# Reading the interface between a minibinder and a GUN4-like domain

The target, a GUN4-like domain-containing protein from Synechococcales: MAALEVGLAALTERLASLTAQVQQHQESLGLVADVARYTPLLHHLAAGRFDDADAETAKVLFDSINTTLESVTPEEIAAFPIGPLRIINQLWQSHSDGKFGFSVQEKLYRSLGGTLDTLIAQDSRLYLAFCERVGWRHDGQLTDPEASDDPHAMPEGALPRRCWFSSYGMKITNLLMARLISAGLGD

The starting design, a 65-residue minibinder: MKGLSLKEALEIAKKKPFKNDREFLEFMKEFGYGGNFDVQIYANERFDDKKFMREIVEKYLRKAQ

This is the structural model for those sequences.
């Protein structure tokens, strides 16, 4: 009776210790994976290669949920994990003196009167006004992302850009903005 | 089909029975107009998705409170 109770207690303690060790290893592996995942973006930003950084942002954002810009669904955008969004935003913010990033883009959309309700409605006037405000639209046309690599020639919130435009058209753009507003990323 | 103007491509697409906006946009992409703002606005107007958008926002975004 007493020997069995001591043995059970020892086994229970070893299981708890092993569980904690596994959780530590999983956390460490996640940190290593994040370093590897975002390092190419960091290198482009640190070197001032903002067009390359924009292309990498579109790649790494959707890689983080095991999809692509071409394959992403409305549901996947609406359920997007906050972690990748925060990391990418921080990298853009810190390497652009606050000029670029998802948080800037969210603030600008809201400053135009944008809300979750305007995004549900897919308000075309707000969509087009926002695209013009951030330099994606000029004279009614989509601007060429490769026309300039000079960040000083770009308006506030111009980057990242490529991750906003998928084969779902403005629906994905509206849902990504809705995700940012819901998460309070621009706060 | 190659070498069609935006207007010509839209006239063809207006006559086709697309299931949803994604099928329409994929078709327009084959002519090089998938990212065009007029095409996107037309898709939004033709395939009114307000119910779908409300359902998505309510399911994933507002219930996170």
């Amino acid at each position: 009776m007493a020997a069995l109770e001591v043995g059970l207690a020892a086994l229970t303690e070893r299981l708890a210790s092993l569980t904690a060790q596994v959780q530590q290893h999983q956390e460490s592996l996640g940190l290593v994976a994040d370093v590897a995942r975002y390092t190419p973006l960091l290198h482009h930003l640190a070197a001032g290669r903002f067009d390359d950084a924009d292309a990498e942002t579109a790649k790494v954002l959707f890689d983080s949920i095991n999809t692509t810009l071409e394959s992403v669904t409305p549901e996947e955008i609406a359920a997007f994990p906050i972690g990748p969004l925060r990391i990418i935003n921080q990298l853009w913010q810190s390497h652009s003196d606050g000029k670029f990033g998802f948080s800037v883009q969210e603030k600008l959309y809201r400053s135009l009167g944008g809300t979750l309700d305007t995004l549900i409605a897919q308000d075309s006037r707000l969509y087009l006004a926002f695209c013009e405000r951030v330099g994606w639209r000029h004279d009614g046309q989509l601007t060429d992302p490769e026309a300039s690599d000079d960040p000083h020639a770009m308006p506030e919130g111009a980057l990242p850009r490529r991750c906003w435009f998928s084969s779902y058209g403005m629906k994905i753009t509206n849902l990504l903005m809705a995700r940012l507003i819901s998460a309070g990323l621009g706060d | 089909m190659k070498g069609l103007s935006l207007k010509e491509a839209l006239e063809i697409a207006k006559k086709k029975p697309f299931k949803n906006d994604r099928e329409f946009l994929e078709f327009m992409k084959e002519f090089g107009y998938g990212g065009n703002f007029d095409v996107q606005i037309y898709a939004n107007e033709r395939f009114d998705d307000k119910k779908f958008m409300r359902e998505i926002v309510e399911k994933y975004l507002r219930k996170a409170q």

In the starting model, binder helix 2 lies beside the target loop carrying Tyr168. Helix 3 meets target Tyr127, Leu128 and Met170, and helix 4 runs past target Ile120 and Leu175 toward Ala78. Below, residues numbered up to 65 are the binder's, and those from 70 onward are the target's.

All structures and binding outcomes here come from computation, and none is measured. Each variant is built on the running best and compared with it.

## The binder's central loop and long helices

N36H leaves predicted binding about the same. Asn36 only grazes target Gln141, whereas histidine rests against it and hydrogen-bonds to the Gly140 backbone. The added contacts bring no evident gain, and the starting design remains the running best.

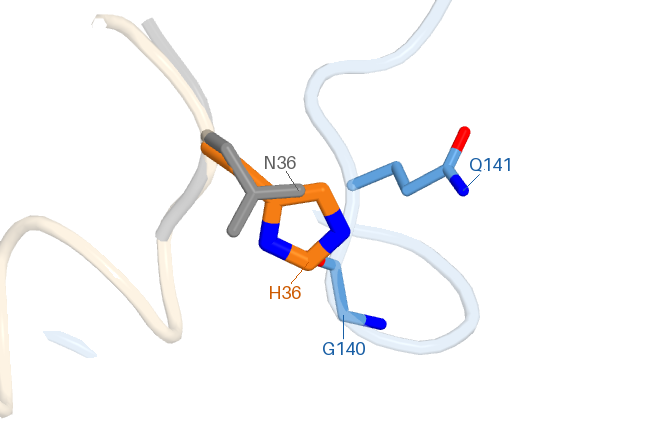
N36H beside target Gly140 and Gln141, with the old side chain in gray, the new one in orange and target residues in blue. The close-ups each come from a single predicted structure, whose polar contacts are dashed; the text counts only contacts that most of the models share.

With K29Q+R54L+L61F, predicted binding is weaker. Phe61 keeps leucine's packing on target Ala178, Arg179 and Ser182 and reaches Ala78, but the backbone hydrogen bond to Ser182 disappears, as does the one from Gln40 to Met170. Leu54 touches Ile120 just as arginine does, and Gln29 gives up a marginal contact with Glu70. No single edit can be blamed.

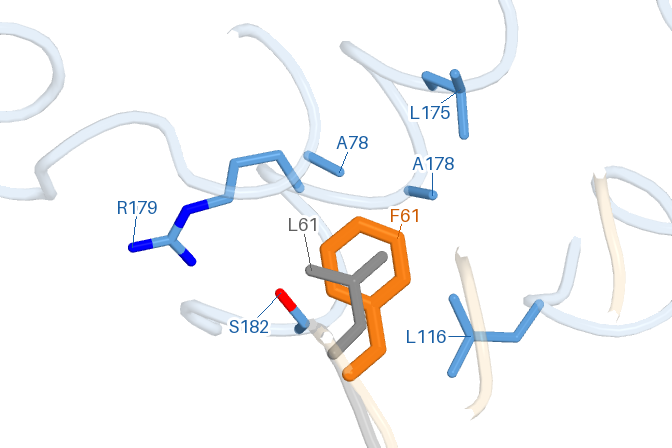
L61F with target Ala78, Ala178, Arg179 and Ser182.

I41G+N44L makes predicted binding much weaker. In helix 3, Ile41 sits against target Ser124, Leu128 and Met170, which glycine can hardly reach. Leu44 packs in asparagine's place but cannot form its hydrogen bonds to Gln122. The lost packing, the lost polar bonds and glycine's tendency to loosen helices could all contribute.

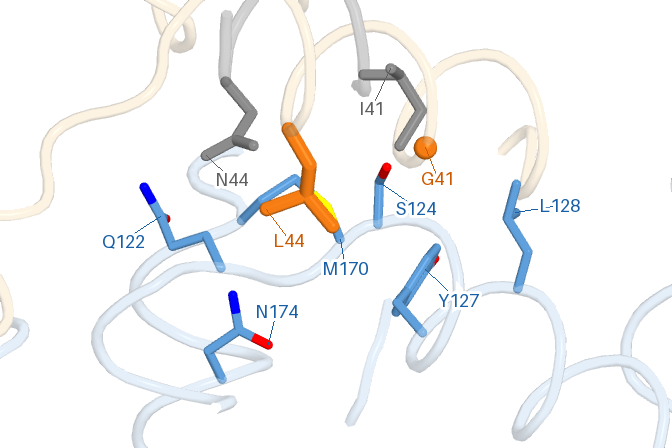
I41G+N44L with target Gln122, Ser124, Leu128 and Met170.

Predicted binding is also much weaker with M53E+Y60L, and the model cannot place the binder reliably. In the running best, Met53 lies among target Ile120, Gln122, Lys171 and Leu175, while Tyr60 covers Glu75, Ala78 and Ala79. Burying a charge near Ile120 and Leu175 is plausibly costly, though losing the tyrosine ring may matter too.

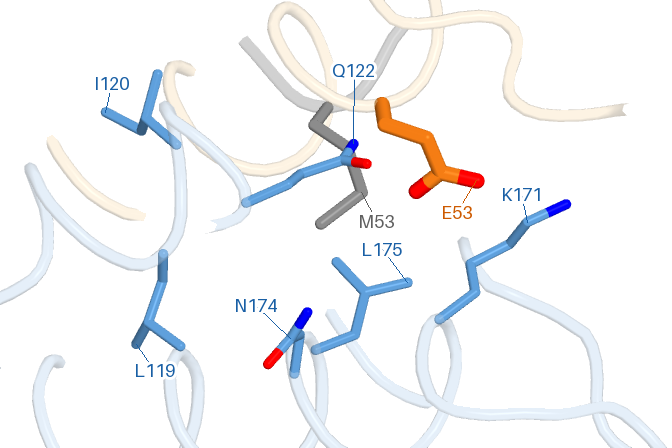
M53E with target Ile120, Gln122, Lys171 and Leu175.

## The Tyr127 pocket and the Tyr168 loop

For D21F+F37D+V57L, predicted binding is much weaker. Phe37 fills a pocket lined by target Tyr127, Leu128, Cys131, Leu142 and Phe165. Aspartate forms a salt bridge with Arg137 but abandons most of that lining, probably a poor exchange. Meanwhile, Phe21 gives up Asp21's salt bridge to Lys171, and Leu57 adds contact with Leu175.

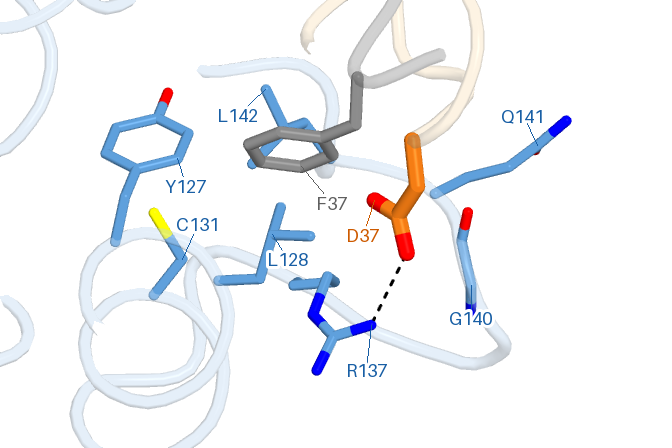
F37D with target Tyr127, Leu128, Cys131, Arg137 and Leu142.

R22M+F37L+F52I weakens predicted binding. Leu37 is hydrophobic but smaller than phenylalanine, and it misses target Leu128, Gln141 and Phe165. Met22 lacks arginine's hydrogen bonds to Tyr168 and the Glu70 backbone, and Ile52 loses phenylalanine's hold on Pro74 and Lys171. Each edit removes something, so the cost may be shared.

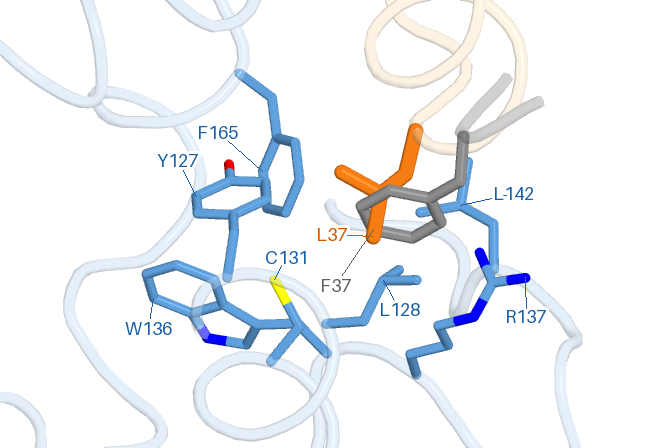
F37L with target Tyr127, Leu128, Cys131, Leu142 and Phe165.

L25F makes no real difference to predicted binding. Phenylalanine keeps leucine's contact with target Tyr168 and extends to Gly169. This spot on helix 2 seems to have room for a ring without rewarding it.

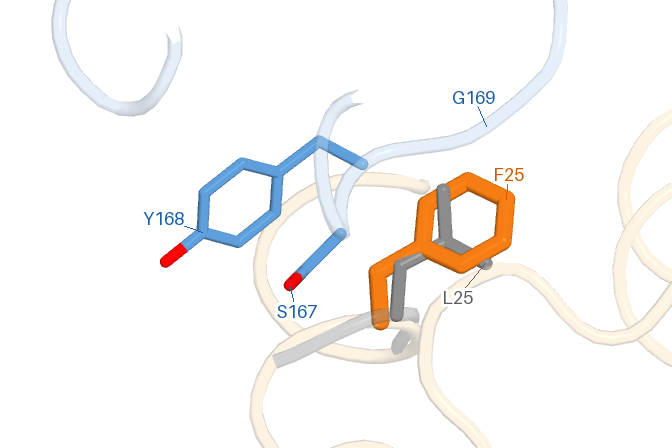
L25F with target Ser167, Tyr168 and Gly169.

Under R22Y+E26T+M53W, predicted binding is weaker. Tyr22 trades arginine's hydrogen bonds for packing on target Pro74 and Ile172. The bulky Trp53 reaches those same residues but leaves Ile120 and Lys171, while Thr26 picks up Tyr168. Binder Leu25 and Gln40 also change partners, suggesting that the larger rings disturb the surrounding fit.

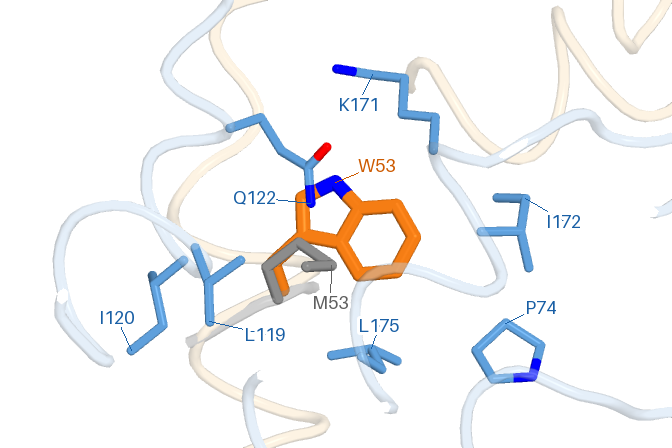
M53W with target Pro74, Ile120, Lys171, Ile172 and Leu175.

K29R leaves predicted binding essentially unchanged. Lysine only brushes target Glu70, and arginine, with the same charge, settles against Ser167. The position appears peripheral.

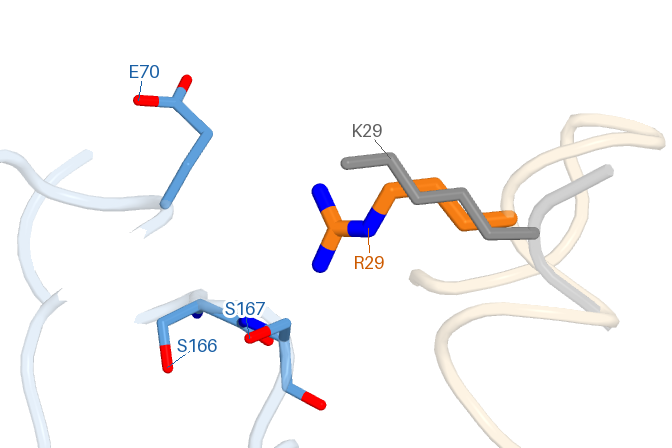
K29R with target Glu70, Ser166 and Ser167.

## Along helices 3 and 4

With I41V, predicted binding holds about level. Valine keeps target Ser124 and Leu128 but no longer reaches Met170. That last contact seems dispensable when a compact, branched side chain still covers the other two.

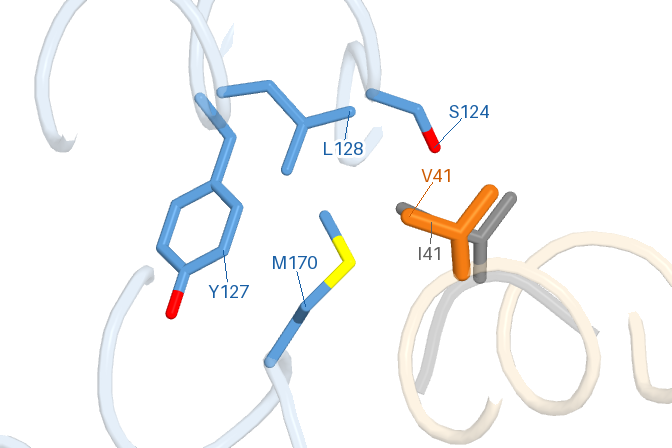
I41V with target Ser124, Leu128 and Met170.

F37Y+Q40P+R54Y gives weaker predicted binding. Tyr37 keeps target Leu142 and Phe165 and gains Trp136, but leaves Tyr127, Leu128 and Cys131, perhaps because its hydroxyl fits the pocket poorly. Pro40 loses glutamine's hydrogen bonds to Tyr127 and Met170 and may distort helix 3, which could also displace the ring. Tyr54 preserves the Ile120 contact.

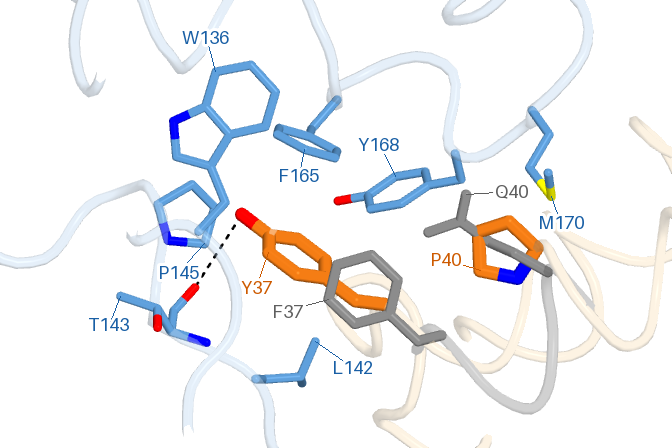
F37Y+Q40P with target Trp136, Leu142, Phe165 and Met170.

Predicted binding weakens with L25Y+R54L+L61W. Trp61 spreads onto target Ala78 and Leu116, exchanging the Ser182 hydrogen bond for one to the Ala78 backbone. Tyr25 adds Ser167 and Gly169, and Leu54 stays on Ile120. Yet Met53 loses Lys171 and Ile56 loses Leu175, so helix 4 may sit less well. Both variants with an aromatic residue at 61 also carry R54L, which leaves the cause open.

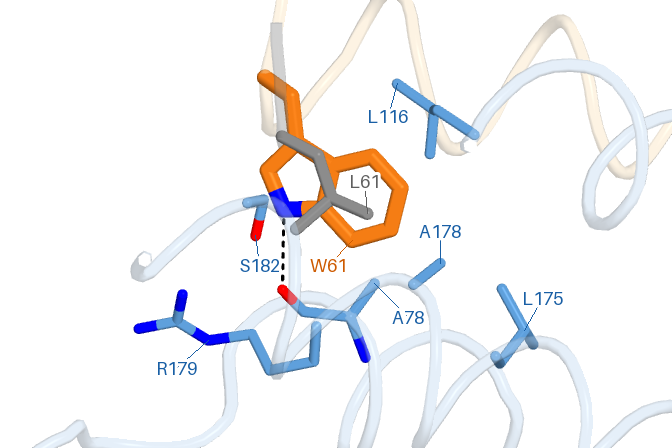
L61W with target Ala78, Leu116, Ala178, Arg179 and Ser182.

G34I+Q40Y gives stronger predicted binding and becomes the running best. Gly34, in the central loop, has no lasting target contact, whereas isoleucine lies against target Ser166 and Ser167. Tyr40 replaces glutamine's hydrogen bonds with one to the Ser166 backbone and packs against Phe165 and Gly169. Fuller coverage of this target loop may explain the gain, though neither edit is tested alone.

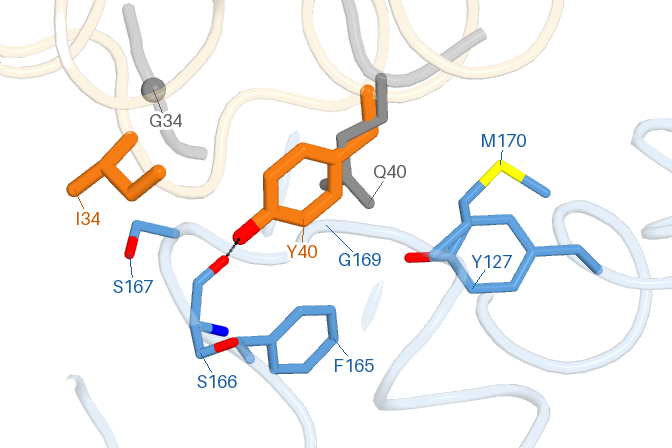
G34I+Q40Y with target Phe165, Ser166, Ser167 and Gly169.

With I56V, predicted binding is stronger, and the edit is carried forward. Valine touches target Glu75 and Leu175, as isoleucine does. Elsewhere, Ile34 gains Phe165 and Lys29 loses a salt bridge to Glu70. The shorter side chain may let helix 4 settle better, but the local contacts do not explain the result.

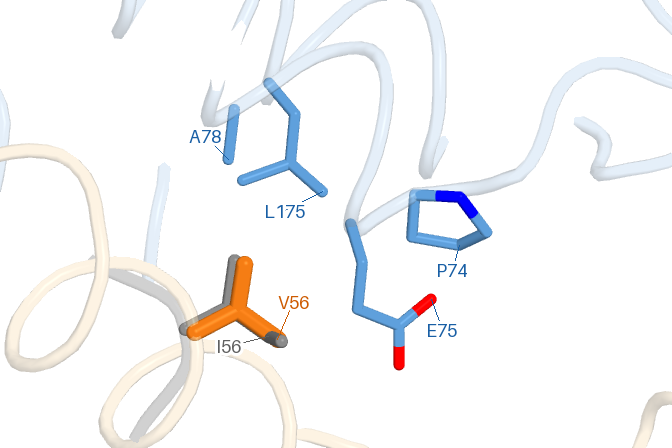
I56V with target Pro74, Glu75, Ala78 and Leu175.

## The rim of the site and the Leu128 patch

N36H, now made on this running best, weakens predicted binding. Histidine again meets target Gln141, which asparagine does not steadily touch, but forms no bond to Gly140. Binder Tyr33 loses Ser167 and Ile34 loses Phe165. An edit that is neutral in the starting design may here unsettle the altered loop.

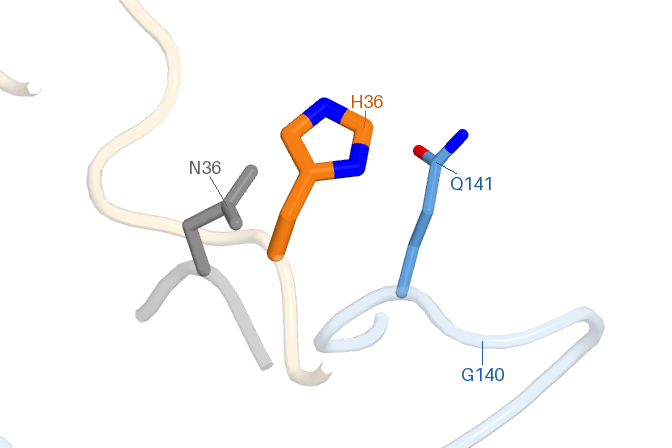
N36H with target Gly140 and Gln141.

L25H+E45K+L61E strengthens predicted binding and becomes the running best. The binder shifts on the target. His25 keeps leucine's contact with target Tyr168, which Asn20 and Asp21 now engage as well. Lys45 loses glutamate's hydrogen bond to Ser124, and Glu61 leaves Ala78, Ala178, Arg179 and Ser182 for Leu116. The Tyr33 and Ile34 contacts lost with N36H vanish here too, so they cannot be essential. The gain may come from the new placement, and no one edit can take the credit.

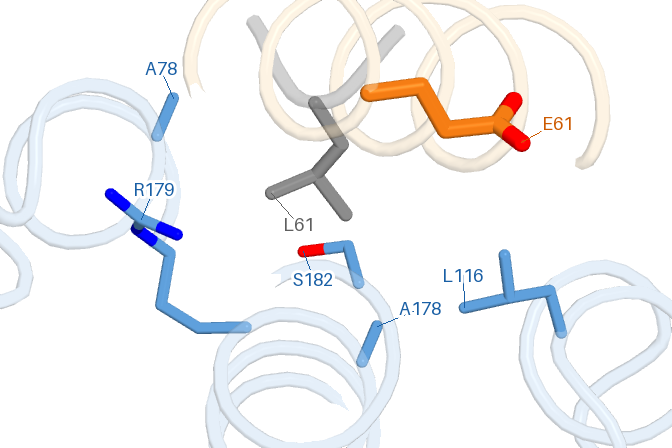
L61E with target Ala78, Leu116, Ala178, Arg179 and Ser182.

For I41M+K59D, predicted binding is much weaker. Methionine, though hydrophobic, only skims target Ser124 and Leu128 and loses Met170. Asp59 reverses the charge of a lysine that scarcely meets Ala78 and Ala79, and Asn20 lets go of Tyr168. Taken with the glycine and valine variants, this suggests that position 41 needs a branched shape, although K59D may share the cost.

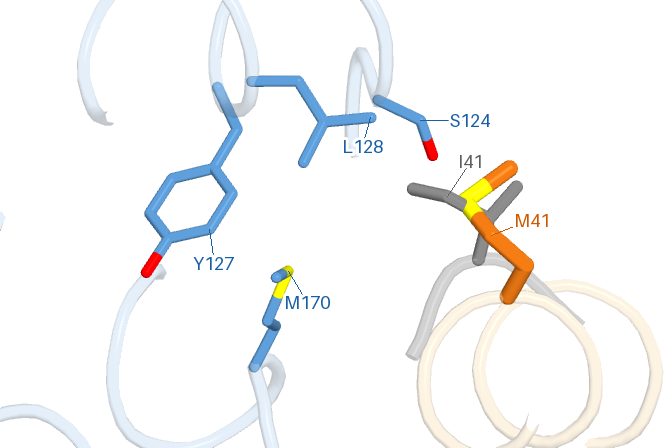
I41M with target Ser124, Tyr127, Leu128 and Met170.

## The whole interface

The best design overall carries L25H+G34I+Q40Y+E45K+I56V+L61E. Its predicted binding is much stronger than the starting design's, and its interface is modelled with confidence.

Its sequence: MKGLSLKEALEIAKKKPFKNDREFHEFMKEFGYIGNFDVYIYANKRFDDKKFMREVVEKYERKAQ

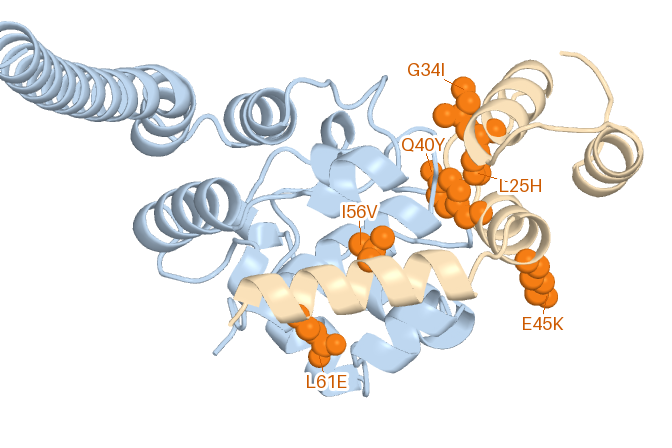
The final complex, with the target in pale blue, the binder in pale orange and side chains that differ from the start as orange spheres.

## What this target wants from a binder

The predictions favor a hydrophobic center on helix 3, with phenylalanine at 37 in the pocket of target Tyr127, Leu128 and Phe165, and isoleucine or valine at 41 against Leu128. Beside these, they favor Tyr40 together with Ile34, and retain Asn44 for its hydrogen bonding to Gln122.

On helix 4, the favored arrangement has flexible Met53 against target Ile120 and Leu175, a small valine at 56, and aromatic rings at 52 and 60 on the target helix running from Pro74 to Ala79. Position 61 need not be hydrophobic. On helix 2, polar groups suit the site, with Asp21 pairing with Lys171, Arg22 bonding to the backbone around Glu70, and His25 resting on Tyr168.

The predictions argue against acidic residues at 37 or 53, tryptophan at 53, proline at 40, glycine or methionine at 41, large rings at 61, and histidine at 36 once Ile34, Tyr40 and Val56 are present. Most of these warnings rest on combined edits and are therefore tentative. Added contacts alone are a poor guide, since several variants gain them with no predicted benefit.